Biochemist: The target is pyruvate carboxylase subunit B from Archaeoglobales.

Target sequence: MPLKDELIDKLGRMFDELVDKNITYERIQWEVDNFVYPYIGSYLAEGKLSKEEGKEIFQFCEMKLKEIKERLKG

Starting antibody Fv: VH: EVQLQQSGPELVKPGASVKISCKASGYTKVIRGENWVKQSPEKSLEWIGEMLLVLDLTTYNQNFKAKATLTVDQSSSTAYMQLKSLTSEDSAVYYCARIDPDEDEFIPIGLDVWGTGTTVTVSS VL: DIQMTQSPASLSASVGATVTITCRTSENVKKKLAWYQQRQGKSPQLLVYAASNLEDGVPSRFSGSGSGTQYSLKINSLQSEDVARYYCQHNIGTPLTFGGGTQLEIK

Structural biologist: The structures and binding outcomes here are all computed by a model that assesses the interface, and none is measured.

Biochemist: Numbering the heavy chain (HC) and light chain (LC) each sequentially, what does HC p.Gly33Ile do?

Structural biologist: Predicted affinity is far higher. The glycine in CDR-H1 has no steady target contact, whereas isoleucine rests against target Phe35 and Tyr39, probably filling space beside these rings. Nearby, HC Leu52 shifts from target Phe35 to Val36, which HC Leu55 releases. This becomes the best design so far.

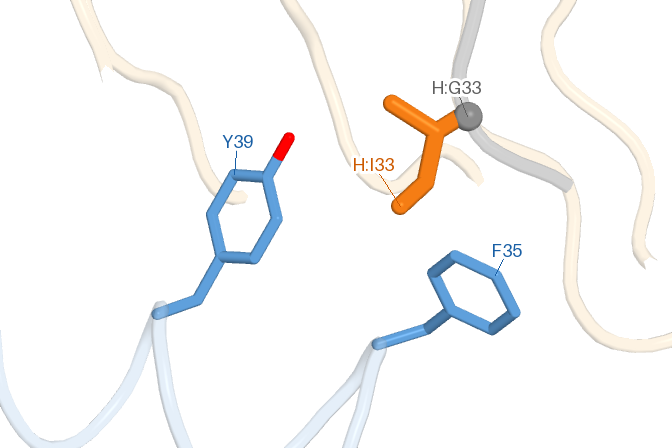
HC p.Gly33Ile, with the old residue in gray, the new in orange, and target Phe35 and Tyr39 in blue. Dashes in these pictures mark polar contacts in a single prediction; only those that persist from model to model count as bonds in the text.

Biochemist: What about adding HC p.Thr58Ala + p.Phe106Tyr?

Structural biologist: That mutant scores below the best design so far and is dropped. HC Ala58 keeps the backbone hydrogen bond to target Tyr43 but loses threonine's side-chain bond. In CDR-H3, Tyr106 still meets target Arg27 and Trp30, without phenylalanine's Glu26 contact or backbone bond to Trp30. Either edit could be responsible.

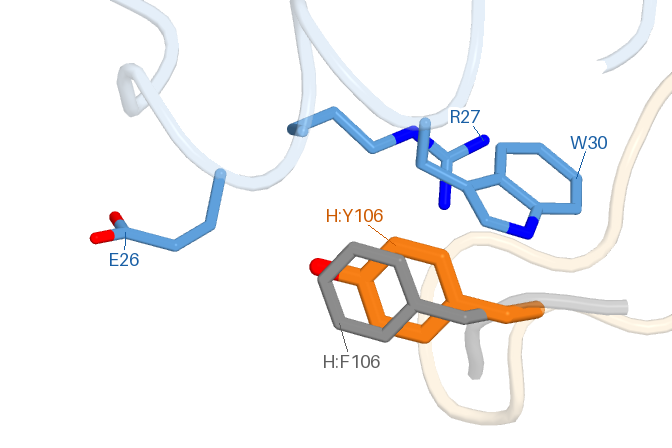
HC p.Phe106Tyr beside target Glu26, Arg27 and Trp30.

Biochemist: And HC p.Asp102Gly?

Structural biologist: It ranks about the same, so aspartate stays. Both residues hydrogen-bond to target Arg27 through the CDR-H3 backbone, which may explain why the acidic side chain is dispensable.

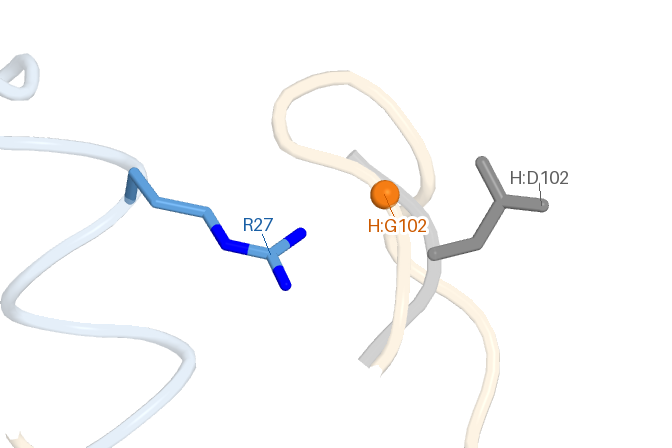
HC p.Asp102Gly with target Arg27.

Biochemist: How does HC p.Val30Met + p.Thr58Val fare?

Structural biologist: It is far less likely to bind, by the model. HC Val30 nestles among target Met14, Glu17, Leu18 and Lys21, while the longer methionine lies against Arg27 and Glu31 instead. HC Val58 only grazes target Tyr39 and Tyr43, losing threonine's hydrogen bonds to Tyr43. With both sites disturbed, the blame can't be divided, and neither edit is kept.

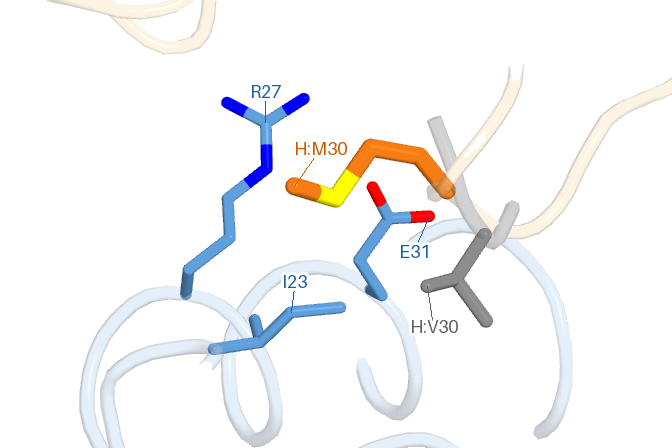
HC p.Val30Met near target Ile23, Arg27 and Glu31, with the old binder laid onto the new pose.

Biochemist: What happens with HC p.Ile31Tyr + p.Val54Leu?

Structural biologist: This mutant ranks far lower and is set aside. Beforehand, HC Ile31 sits among target Met14, Leu18, Glu31 and Phe35, and HC Val54 also touches Met14. The model cannot place the mutant reliably, so its contacts are unknown. Tyrosine might crowd that largely hydrophobic site, but that is a guess.

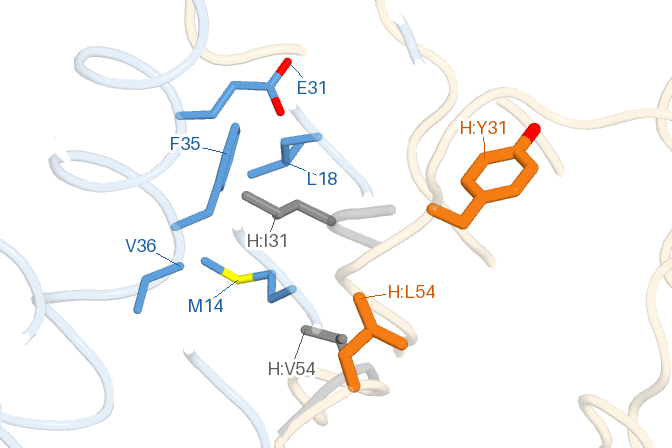
HC p.Ile31Tyr + p.Val54Leu laid onto the earlier pose, with target Met14, Leu18, Glu31, Phe35 and Val36.

Biochemist: And HC p.Val30Ile + p.Phe106Tyr?

Structural biologist: Predicted affinity is lower, so neither carries forward. HC Ile30 retains target Glu17 and Leu18 but loses valine's contacts with Met14 and Lys21, despite being larger. HC Tyr106 again gives up target Glu26 and the backbone bond to Trp30. The recurring tyrosine is a suspect, though this pair doesn't isolate it.

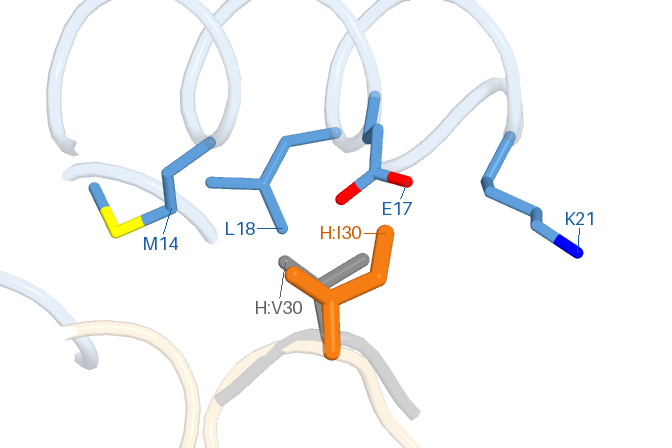
HC p.Val30Ile among target Met14, Glu17, Leu18 and Lys21.

Biochemist: What does HC p.Phe106Gln do alone?

Structural biologist: It scores below the best design so far. Glutamine touches and hydrogen-bonds to target Trp30, but loses the ring's contacts with Glu26 and Arg27. HC Glu105 also loses its backbone bond to target Arg27. A polar contact apparently can't replace the broad aromatic surface, so phenylalanine stays.

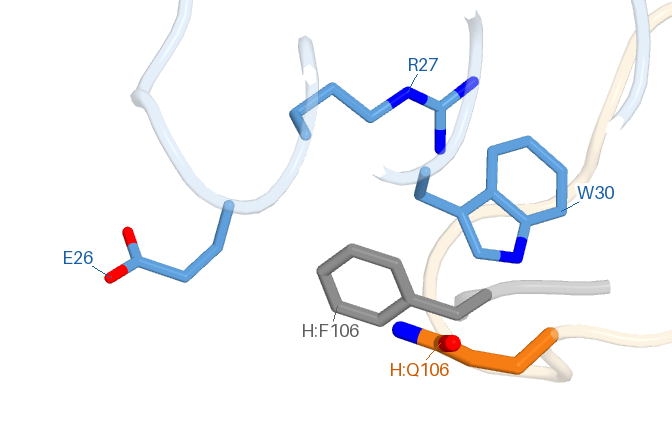
HC p.Phe106Gln with target Glu26, Arg27 and Trp30.

Biochemist: How about HC p.Ile33Phe + p.Leu57Asn?

Structural biologist: By the model, it is much less likely to bind, and it is discarded. HC Ile33 normally lies against target Phe35 and Tyr39, and HC Leu57 against target Leu7, Tyr39 and Tyr43. No trustworthy arrangement emerges for the mutant. Crowding by phenylalanine and a polar asparagine on a hydrophobic patch are both plausible causes.

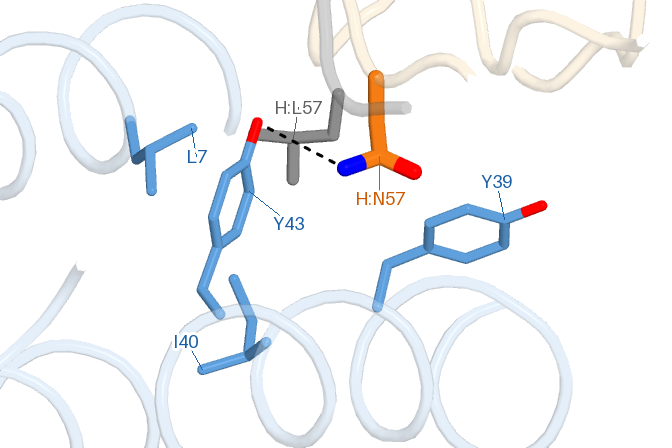
HC p.Leu57Asn with target Leu7, Tyr39, Ile40 and Tyr43.

Biochemist: And HC p.Glu105Met?

Structural biologist: Predicted affinity is essentially unchanged, and glutamate remains. Methionine preserves the backbone hydrogen bond to target Arg27. As at HC position 102, the main chain seems to matter more than the charge.

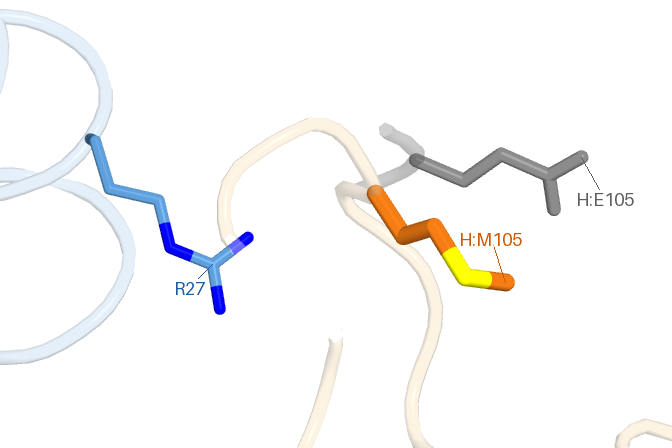
HC p.Glu105Met beside target Arg27.

Biochemist: What comes of HC p.Tyr27Glu + p.Leu57Met?

Structural biologist: It ranks higher and becomes the best design so far. In CDR-H2, Met57 keeps leucine's contacts with target Leu7, Tyr39 and Tyr43 and adds Ile40, perhaps because its flexible chain reaches further along the hydrophobic patch. HC position 27 has no steady target contact before or after. The contacts point toward methionine, but the edits come together, and both carry forward.

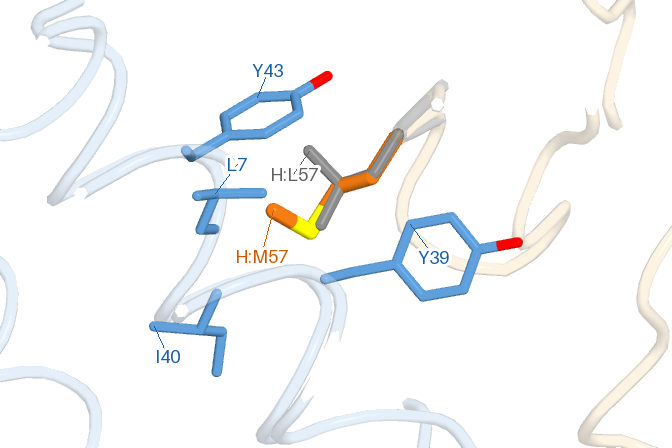
HC p.Leu57Met with target Leu7, Tyr39, Ile40 and Tyr43.

Biochemist: On that background, what about HC p.Phe106Tyr by itself?

Structural biologist: Predicted affinity is lower, so it isn't kept. Tyrosine stays against target Arg27 and Trp30 and here even gains a backbone bond to Trp30. However, the target Glu26 contact goes, as does the backbone bond from HC Glu105 to target Arg27. With the edit isolated, the added hydroxyl itself looks unfavorable, possibly by shifting the ring.

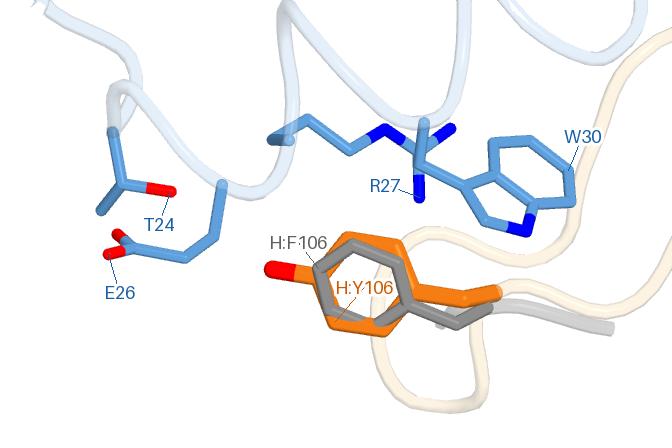
HC p.Phe106Tyr near target Thr24, Glu26, Arg27 and Trp30.

Biochemist: And HC p.Thr58Tyr?

Structural biologist: It scores about level with the best design so far, and threonine stays. Either residue bonds to target Tyr43 through its backbone, which probably explains why a much larger side chain makes so little difference.

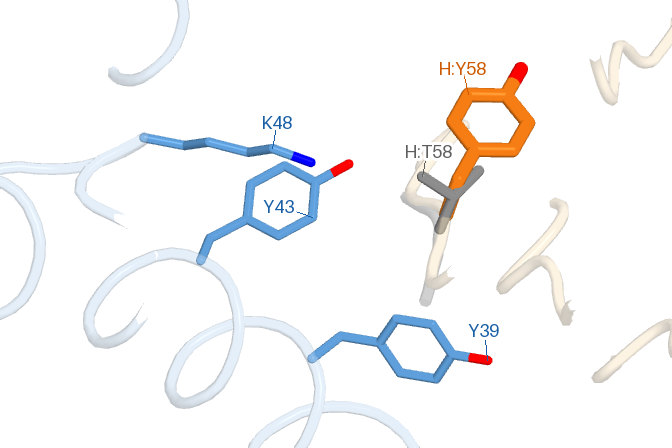
HC p.Thr58Tyr with target Tyr39, Tyr43 and Lys48.

Biochemist: Where does HC p.Pro101Thr + p.Phe106Ala land?

Structural biologist: This mutant ranks lower and is dropped. HC Thr101 keeps proline's contact with target Phe35, adding Trp30 and a hydrogen bond to Arg27. HC Ala106 reaches only target Trp30, losing Glu26 and Arg27. Removing the ring may outweigh the new contacts, although losing proline's rigidity could also cost something.

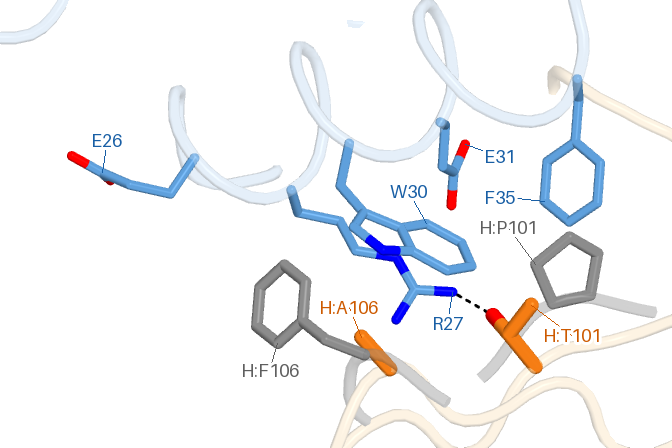
HC p.Pro101Thr + p.Phe106Ala with target Glu26, Arg27, Trp30, Glu31 and Phe35.

Biochemist: What about HC p.Leu55Ile + p.Glu105Trp?

Structural biologist: It scores far below the best design so far, and neither edit stays. Before the change, HC Leu55 leans on target Lys10 and Leu11, and the HC Glu105 backbone bonds to target Arg27. The mutant's placement is too uncertain for contacts to explain the drop. Either isoleucine's different branching or tryptophan's bulk might interfere.

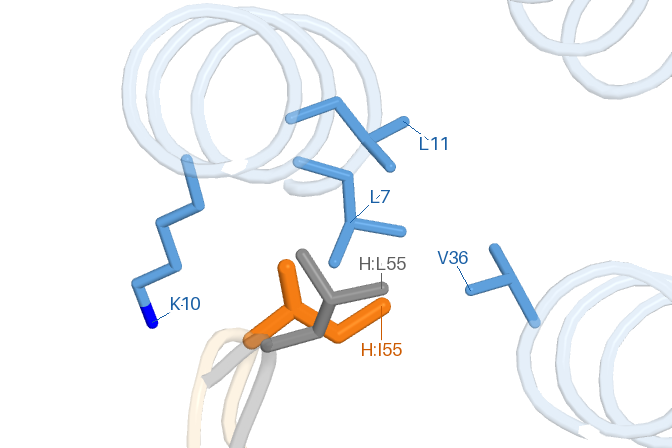
HC p.Leu55Ile laid onto the earlier pose, with target Leu7, Lys10, Leu11 and Val36.

Biochemist: And HC p.Val54Tyr + p.Asp56Glu?

Structural biologist: It is more likely to bind, by the model, and both edits are kept. Where HC Val54 touches only target Met14, tyrosine spans Arg13, Met14 and Glu17, hydrogen-bonding to Glu17 and the Arg13 backbone. HC Glu56 loses aspartate's salt bridge to target Lys10 and merely brushes Lys10 and Tyr43, while HC Val30 loses target Met14. Tyrosine's ring and hydroxyl plausibly outweigh those losses, though no mutant separates the edits.

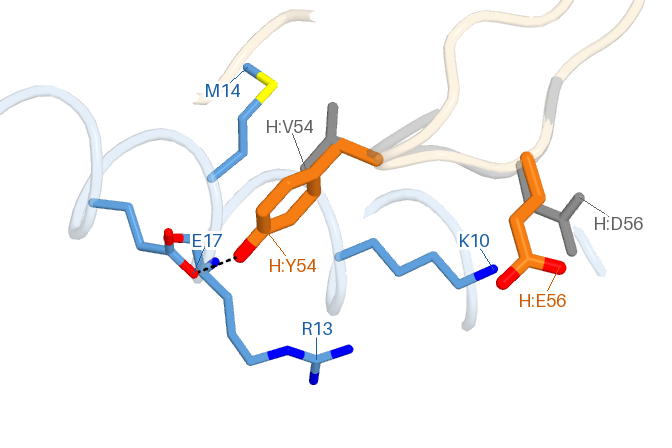
HC p.Val54Tyr + p.Asp56Glu with target Lys10, Arg13, Met14 and Glu17.

Biochemist: Which design is best overall?

Structural biologist: The one carrying HC p.Tyr27Glu + p.Gly33Ile + p.Val54Tyr + p.Asp56Glu + p.Leu57Met, with the LC unchanged. Its predicted affinity is far higher than the starting design's, and its interface is confidently modelled.

Final sequence: VH: EVQLQQSGPELVKPGASVKISCKASGETKVIRIENWVKQSPEKSLEWIGEMLLYLEMTTYNQNFKAKATLTVDQSSSTAYMQLKSLTSEDSAVYYCARIDPDEDEFIPIGLDVWGTGTTVTVSS VL: DIQMTQSPASLSASVGATVTITCRTSENVKKKLAWYQQRQGKSPQLLVYAASNLEDGVPSRFSGSGSGTQYSLKINSLQSEDVARYYCQHNIGTPLTFGGGTQLEIK

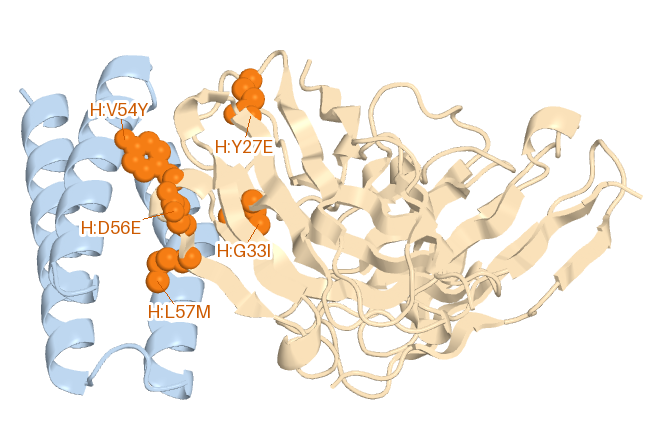
The whole final complex, with the target pale blue, the binder pale orange and side chains that differ from the start as orange spheres.

Biochemist: So what does this target want from a binder?

Structural biologist: The predictions favor hydrophobic coverage of its helices by the HC loops. The clearest gain is HC Ile33 against target Phe35 and Tyr39. Nearby, compact HC Val30 and Ile31 cover the area around target Leu18. In CDR-H2, Leu52, Leu55 and Met57 extend the nonpolar surface, Glu50 hydrogen-bonds to target Tyr39, and Tyr54 offers a ring and hydrogen bonds to target Arg13 and Glu17. Support for HC Tyr54 and Met57 comes only from paired edits.

At HC position 106, the model prefers phenylalanine, spanning target Glu26, Arg27 and Trp30, over tyrosine or glutamine. HC positions 58, 102 and 105 bond through their backbones, and each tolerates the substitution tried there alone.

The predictions argue against the pairs that enlarge HC Val30, Ile31 or Ile33, make HC position 57 polar, rebranch HC Leu55 or strip the ring from HC Phe106, although each edit's share in those losses remains uncertain.